The target is a DUF469 domain-containing protein from Uliginosibacterium, or possibly one domain of it: MTNRPVPSATWLHRLNPRQRKKLRVGEYRETGFELRLVFSEALDARAYMPVWEGLRACAREEGLMLVGLGGQLPLSETDAFVCSEGPGTVREEARQAVLDWLKTQVSVREVEAGPLKDAWYGW

The starting design is a 63-residue minibinder: MSRRFLRWLIADLAQLLKERGIIRDTSPIYRNRERIVDFIMSSPEASEIFRELFRRHKRLARQ

Backbone model:
């Protein structure tokens, strides 16, 4: 599968707002970043669920959402895509808040966050 | 839609189905994840449905 590049500024200028919204470009562009977690030890459901729930709550507070997480239990690592809840780029403050929250989790040994990517055309 | 992104969507769906009591165990979904991804990627219509599901998921997350 080939990723289609983001349209040029000239092409975007020709679109009306409804077209830009449908295509998620221009002011309706949505971004996100990859997130990988490595746990101190493989987690069973009881140990994993607070991390899963807490991370989603933290992201929601920052206007973000996650896609992914989970995996075969017991779970030693997981990953996700964290993206803006709506149009716009992910705020660096929001990204940092998610990373800071994960650093408070004793069960999380390692956190890796990737660069911002377009949520629709970056894949 | 990339394989990696579809793997994430399927993982998210598996957890939600378990939370809603529709399935009791996510293991069959994870065990078959690659076949599910292969099927979705092989069908333009299936791929578009999953892209639309992601869009709707983002709207609901705006709560």
């Amino acid at each position: 599968m080939t990723n289609r590049p983001v349209p040029s500024a000239t092409w975007l200028h020709r679109l009306n707002p409804r077209q830009r919204k449908k295509l998620r470009v221009g002011e309706y562009r949505e971004t996100g970043f990859e997130l990988r977690l490595v746990f101190s030890e493989a987690l069973d459901a009881r140990a994993y669920m607070p991390v899963w729930e807490g991370l989603r709550a933290c992201a929601r507070e920052e206007g973000l959402m996650l896609v992914g997480l989970g995996g075969q239990l017991p779970l030693s690592e997981t990953d996700a895509f964290v993206c803006s809840e709506g149009p716009g780029t992910v705020r660096e403050e929001a990204r940092q808040a998610v990373l800071d929250w994960l650093k408070t989790q004793v069960s999380v040994r390692e956190v890796e966050a990737g660069p911002l990517k377009d949520a629709w055309y970056g894949w | 839609m990339s394989r990696r992104f579809l793997r994430w969507l399927i993982a998210d769906l598996a957890q939600l189905l378990k939370e809603r009591g529709i399935i009791r165990d996510t293991s069959p979904i994870y065990r078959n994840r690659e076949r599910i991804v292969d099927f979705i990627m092989s069908s333009p219509e299936a791929s578009e449905i999953f892209r639309e599901l992601f869009r709707r998921h983002k709207r609901l997350a705006r709560q």

The site centres on target strands bearing Met65, Val67, Phe81 and Cys83, bordered by a glycine-rich loop, Trp52, Trp120, Trp123 and several charged residues. The binder lays its first and third helices across this surface, while its second reaches the glycine-rich loop. All structures and binding outcomes described here are computed predictions, not measurements. Each trial modifies the best design so far, called the baseline.

The first trial combines R4L and R51Y. Binder Arg4 forms a salt bridge with target Glu34, while Arg51 grazes target Trp120. The variant is predicted to bind worse and cannot be placed reliably on the target. Leucine cannot keep the salt bridge, a plausible cost, but the tyrosine may also contribute.

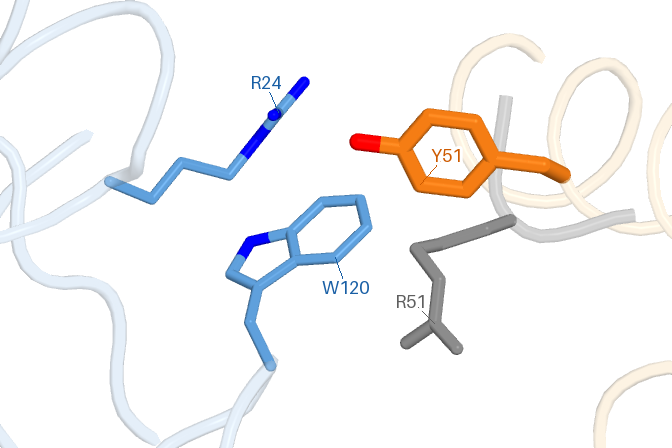
R51Y near target Arg24 and Trp120, with the variant overlaid on the earlier pose, the old side chain gray, the new one orange and target residues blue. Throughout, dashed lines are the polar contacts of just the one model drawn; the text goes by what most predictions agree on, which may be fewer bonds.

Trial 2 makes the single change K18Y, at a first-helix position with no lasting target contact. The modelled interface improves, and this design becomes the baseline. Tyr18 only brushes target Met49, while binder Arg51 gains a hydrogen bond to the backbone of target Trp120 and binder Lys58 settles against that residue. The benefit may therefore be partly indirect.

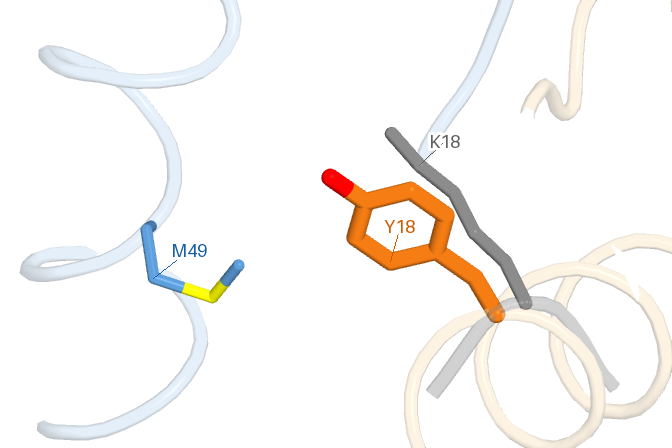
K18Y beside target Met49.

Trial 3 introduces A11I, R51K and R55Y. Binder Ala11 rests on target Gly68; both arginines contact target Trp120, and Arg55 also lies near the like-charged target Arg24. Together the changes are predicted to diminish binding and are discarded. Ile11 additionally reaches target Gly70, and Lys51 and Tyr55 still meet Trp120, but the binder shifts, gaining salt bridges while losing packing against target Trp52 and between its Phe54 and Trp120. The shift may cost more than it returns.

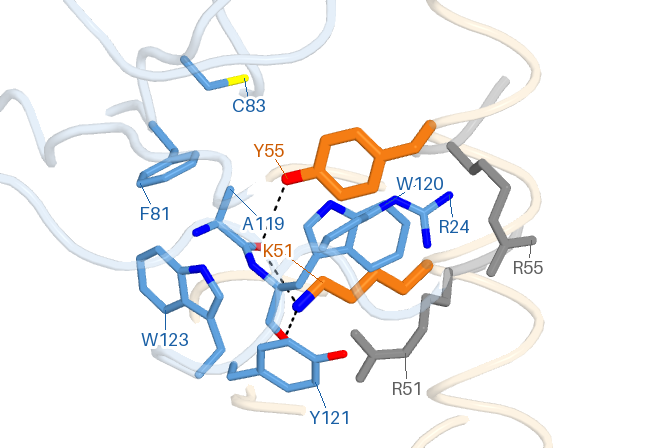
R55Y and R51K among target residues including Arg24, Trp120 and Trp123.

In trial 4, F5M, L9I and E19D alter the first helix, where Phe5 touches target Phe81 and Trp123, Leu9 target Val67, and Glu19 target Trp52. Predicted binding is essentially unchanged, so the baseline stands. Met5 keeps only Trp123, Ile9 scarcely reaches Val67, and Asp19 has no stable partner, suggesting that the weakened contacts contribute little here.

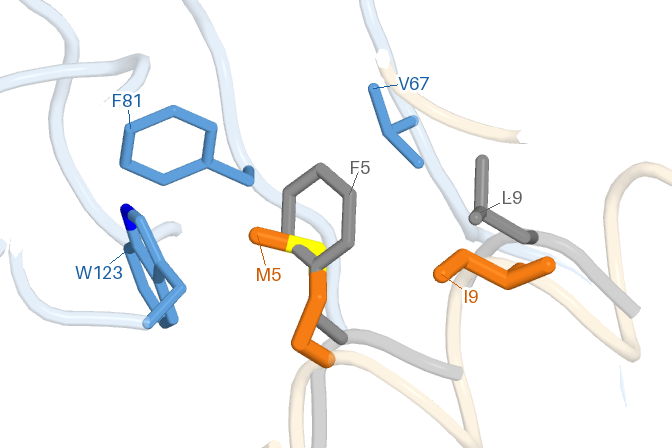
F5M and L9I with target Val67, Phe81 and Trp123.

Trial 5 tests W8F. Binder Trp8 nestles among target Glu34, Val67, Gly68, Asp79, Ala80, Phe81 and Trp123, with a hydrogen bond to Asp79 and a backbone-to-backbone one to Gly68. The modelled interface holds level, and the change is not retained. Phe8 gives up those bonds but preserves most of the packing, so filling this space probably matters more than the hydrogen bonding.

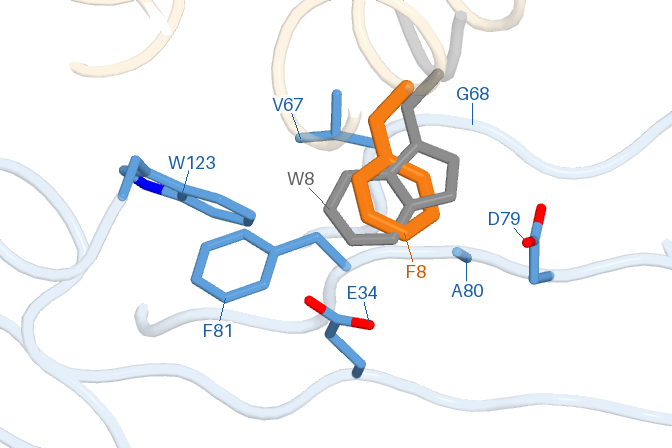
W8F surrounded by target residues including Val67, Asp79, Phe81 and Trp123.

Trial 6 reverses a charge with R55E, where binder Arg55 leans on target Trp120 close to target Arg24. The variant is predicted to bind about as well as the baseline, which stays. Glu55 still touches Trp120 but forms no salt bridge, so removing the likely repulsion seems insufficient by itself.

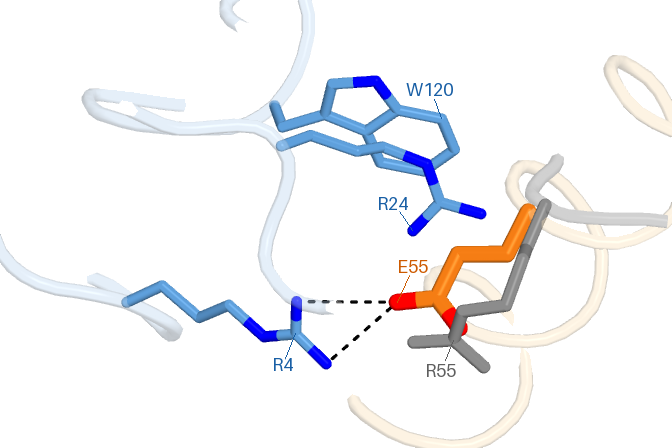
R55E with the target's Arg4, Arg24 and Trp120.

Trial 7 pairs W8R with A11Q, replacing the binder's enclosed tryptophan and the alanine over target Gly68. The modelled interface deteriorates sharply, and no dependable binding arrangement emerges. Burying a charge beside target Phe81 and Trp123 is probably costly despite the acidic neighbours, although glutamine could also crowd the loop.

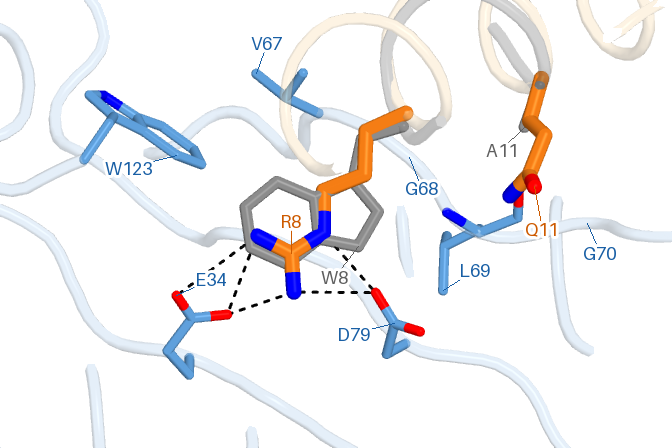
W8R and A11Q near target residues including Glu34, Gly68, Asp79 and Trp123.

In trial 8, W8T accompanies F54L. Binder Trp8 lies against target Phe81 and its neighbours, while Phe54, on the third helix, covers target Val67, Cys83 and Trp120. This design is predicted to bind far worse, and its position on the target is uncertain. Shrinking both aromatic residues probably leaves hydrophobic surface uncovered, though their separate costs are unknown.

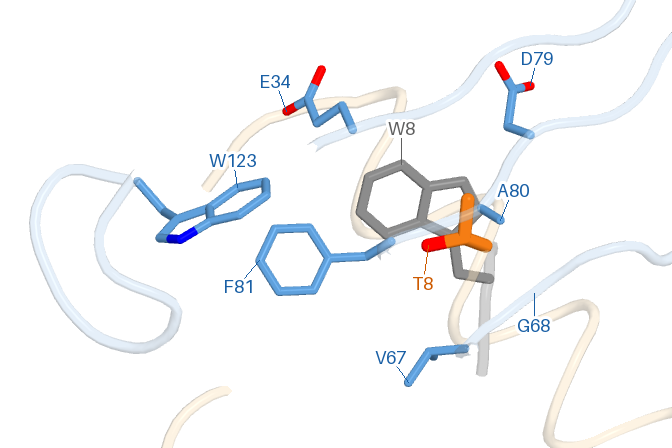
W8T with target residues including Val67, Ala80, Phe81 and Trp123.

Trial 9 joins W8F, at the same enclosed position, to Q15N, where binder Gln15 touches target Trp52. The pair is predicted to boost binding and is carried forward. Phe8 packs as in trial 5, while Asn15 keeps Trp52 and adds hydrogen bonds to the backbone of target Gly68 and Leu69. Because W8F alone is neutral, the gain probably depends on the shorter amide fitting this exposed backbone.

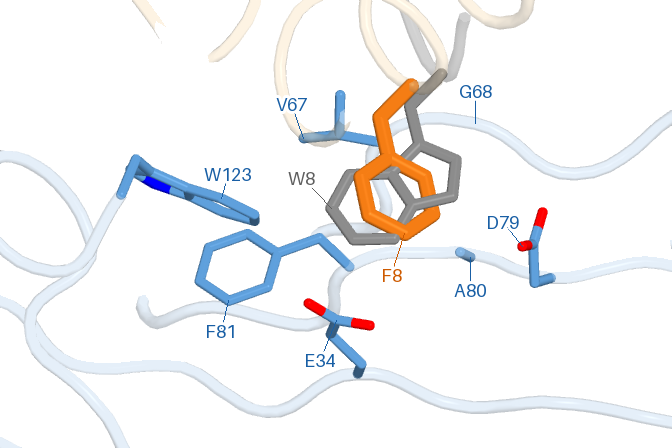
W8F amid target residues including Glu34, Asp79, Phe81 and Trp123.

Trial 10 brings together A11V, S42K and R55E. Binder Ala11 sits on target Gly68, Ser42 has no persistent target contact, and Arg55 adjoins target Trp120 and Arg24. The modelled interface improves, and all three changes enter the baseline. Val11 stays on Gly68, Lys42 remains unengaged, and Glu55 now forms a salt bridge with Arg24. That pairing is an attractive explanation, but R55E alone is neutral in trial 6, so no single change can be credited.

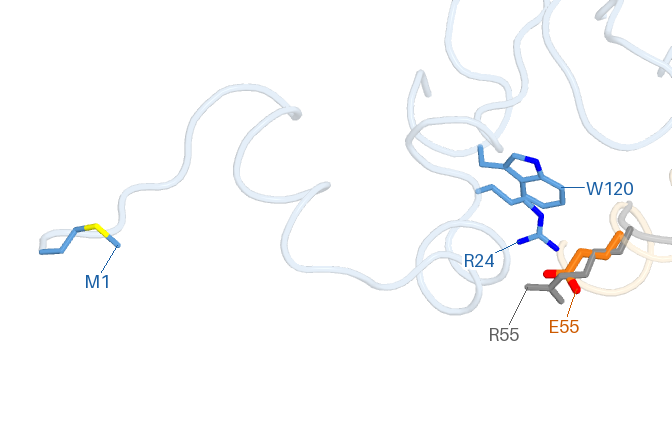
R55E with the target's Met1, Arg24 and Trp120.

Trial 11 applies F5V and E55D. Binder Phe5 now rests on target Trp123, and Glu55 engages target Arg24 and Trp120. The changes are predicted to diminish binding greatly. Asp55 preserves the salt bridge, but Val5 meets target Phe81 and Ala119 instead of Trp123, which also loses binder Ser2 and Phe8. Since methionine is tolerated at position 5, valine may simply be too short, although the aspartate could share responsibility.

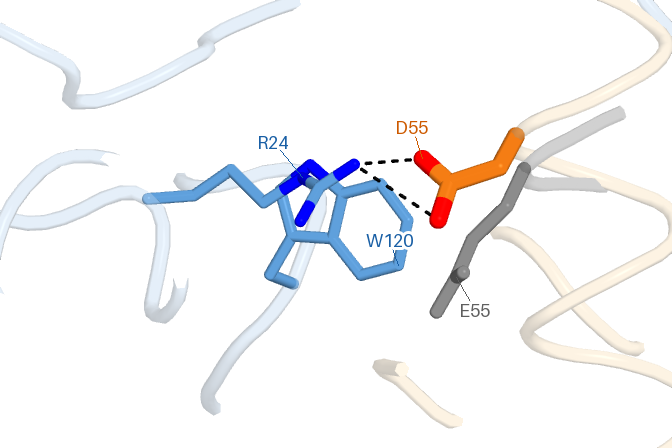
E55D beside target Arg24 and Trp120.

Trial 12 tries F8L and D12N. Binder Phe8 contacts target Glu34, Asp79, Ala80, Phe81 and Trp123; Asp12 touches target Val67 and hydrogen-bonds to the Gly68 backbone. Predicted binding hardly moves, and neither change is kept. Leu8 loses Glu34 and Phe81, while Asn12 reproduces the aspartate's contacts. Apparently, neither a ring at position 8 nor a charge at 12 is essential.

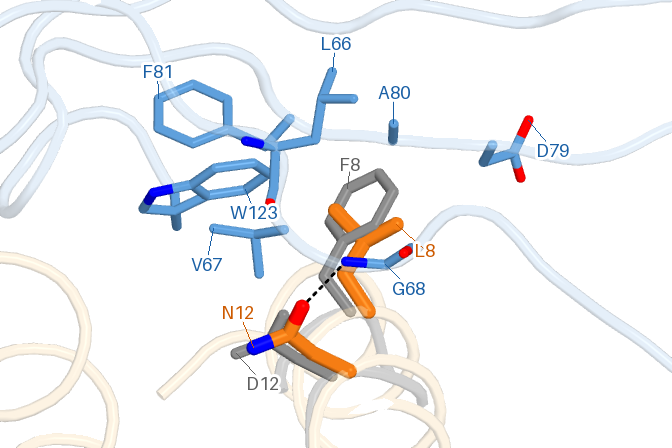
F8L and D12N with target residues including Val67, Gly68, Asp79 and Trp123.

In trial 13, Y30F removes the hydroxyl from binder Tyr30, which lies along target Gly71 and Gln72. The variant is predicted to bind much worse. Phe30 keeps both contacts and adds target Gly70, so local packing does not explain the loss, though distant contacts of binder Arg4 and Arg62 lapse. Tyr30 hydrogen-bonds to this loop in some earlier models, hinting at a role for the hydroxyl, but the baseline shows no such bond.

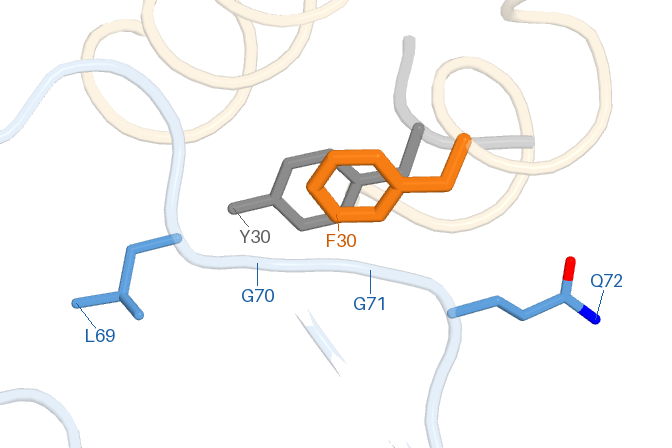
Y30F against target Leu69, Gly70, Gly71 and Gln72.

Trial 14 combines F8H, in the hollow by target Phe81 and Trp123, with R31E, where binder Arg31 touches target Gln72. The modelled interface deteriorates severely, leaving no trustworthy placement. Histidine may be too polar for a site that accepts tryptophan, phenylalanine and leucine, but the charge reversal confounds that reading.

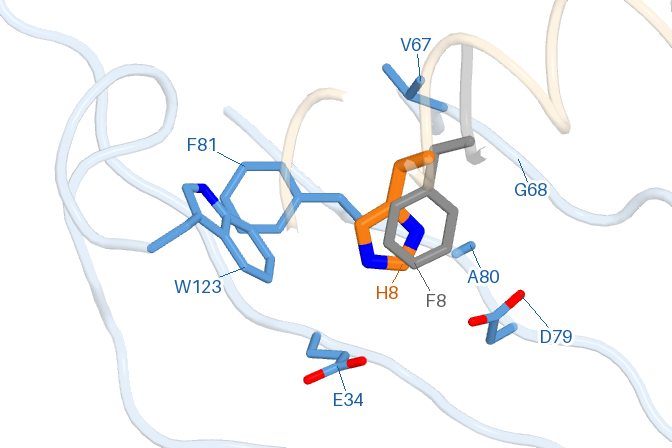
F8H among target residues including Asp79, Phe81 and Trp123.

Trial 15 makes the changes I40V and R62V. Binder Ile40 has no regular target partner, whereas Arg62 stretches along target Glu85, Gly86 and Pro87. The design is predicted to bind better and becomes the baseline. Val40 remains unengaged and Val62 touches only Glu85, so the contacts leave this gain unexplained.

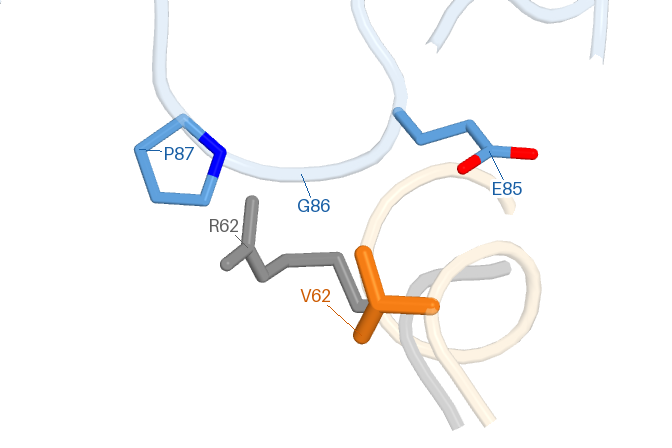
R62V next to target Glu85, Gly86 and Pro87.

Trial 16 examines A61P. Binder Ala61 fits against target Met65 and Glu85, and its backbone hydrogen-bonds to target Arg60. The change is predicted to diminish binding and is dropped. Pro61 retains only a glancing contact with Glu85. Lacking an amide hydrogen, proline probably distorts the end of the third helix.

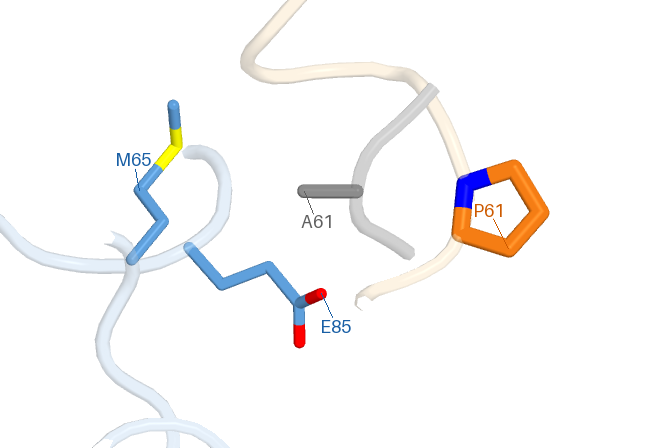
A61P with target Met65 and Glu85.

Trial 17 couples Y30A with H57M, replacing the binder's tyrosine on target Gly71 and Gln72 and its histidine on target Met65. The result is predicted to bind far worse. Met57 maintains the Met65 contact, but Ala30 loses Gln72, and binder Lys58 loses a hydrogen bond to target Ser84. Given trial 13, removing the tyrosine is the likelier cause, although H57M is not tested alone.

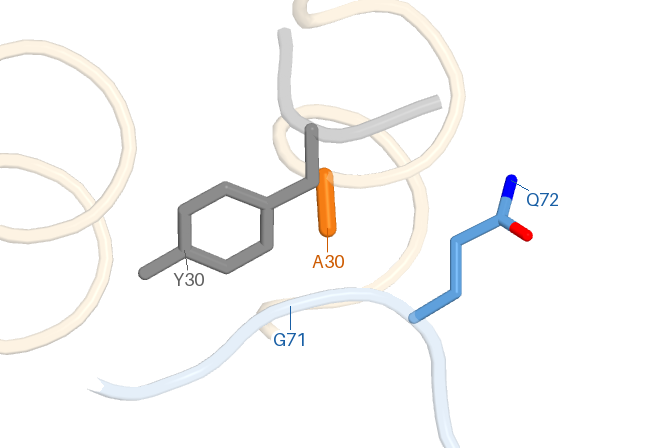
Y30A beside target Gly71 and Gln72.

Trial 18 introduces F54W and A61R. Binder Phe54 covers target Val67, Cys83 and Trp120, and Ala61 meets target Arg60, Met65 and Glu85. The modelled interface deteriorates markedly. Trp54 keeps the same partners, but Arg61 loses the alanine's contacts and approaches the positive target Arg56, while other third-helix contacts loosen. Repulsion, excess bulk or both may be responsible.

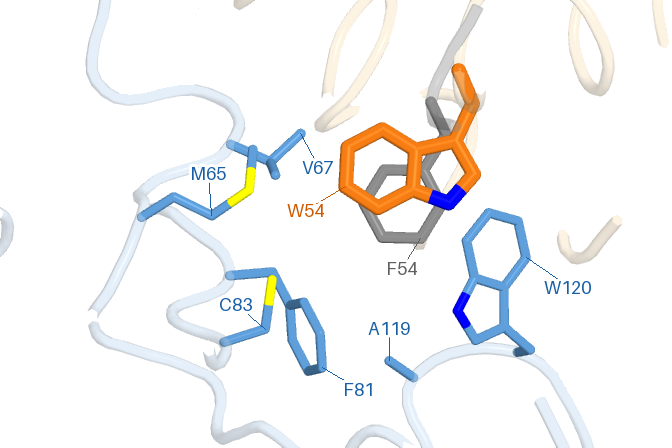
F54W among target residues including Val67, Cys83 and Trp120.

The best design overall comes from trial 15 and carries W8F, A11V, Q15N, K18Y, I40V, S42K, R55E and R62V. It is predicted to bind far better than the starting design, with a confidently modelled interface.

Its sequence is: MSRRFLRFLIVDLANLLYERGIIRDTSPIYRNRERIVDFVMKSPEASEIFRELFERHKRLAVQ

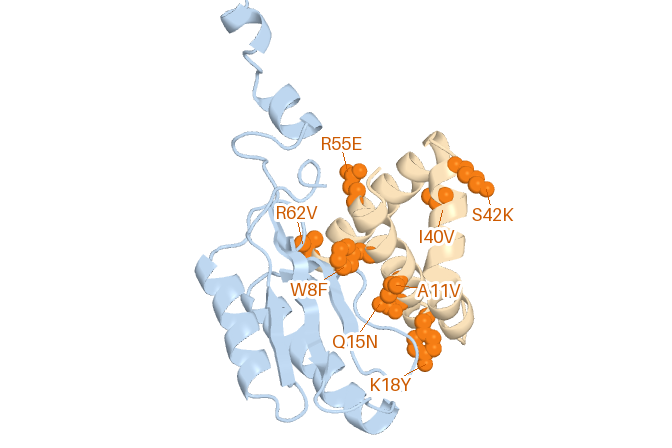
The whole final complex, with the target pale blue, the binder pale orange and side chains that differ from the start as orange spheres.

For this target, the predictions favor a hydrophobic centre: phenylalanine at binder position 8, against target Phe81 and Trp123, with tryptophan or leucine tolerated; a sizeable nonpolar residue at 5, on Trp123; and phenylalanine at 54, over target Val67, Cys83 and Trp120. Along the glycine-rich loop they favor backbone hydrogen bonds from binder Asn15 and from aspartate or asparagine at 12, a compact residue at 11, and tyrosine specifically at 30. At the rim, tyrosine is preferred to lysine at 18, and the best model pairs binder Arg4, Glu55 and Lys58 with target Glu34, Arg24 and Glu30, respectively.

The predictions argue most directly against removing the Tyr30 hydroxyl or placing proline at 61. Less certainly, because these changes occur only in combinations, they discourage polar residues at 8, a short side chain at 5, loss of the charge at 4, resizing Phe54, and arginine at 61.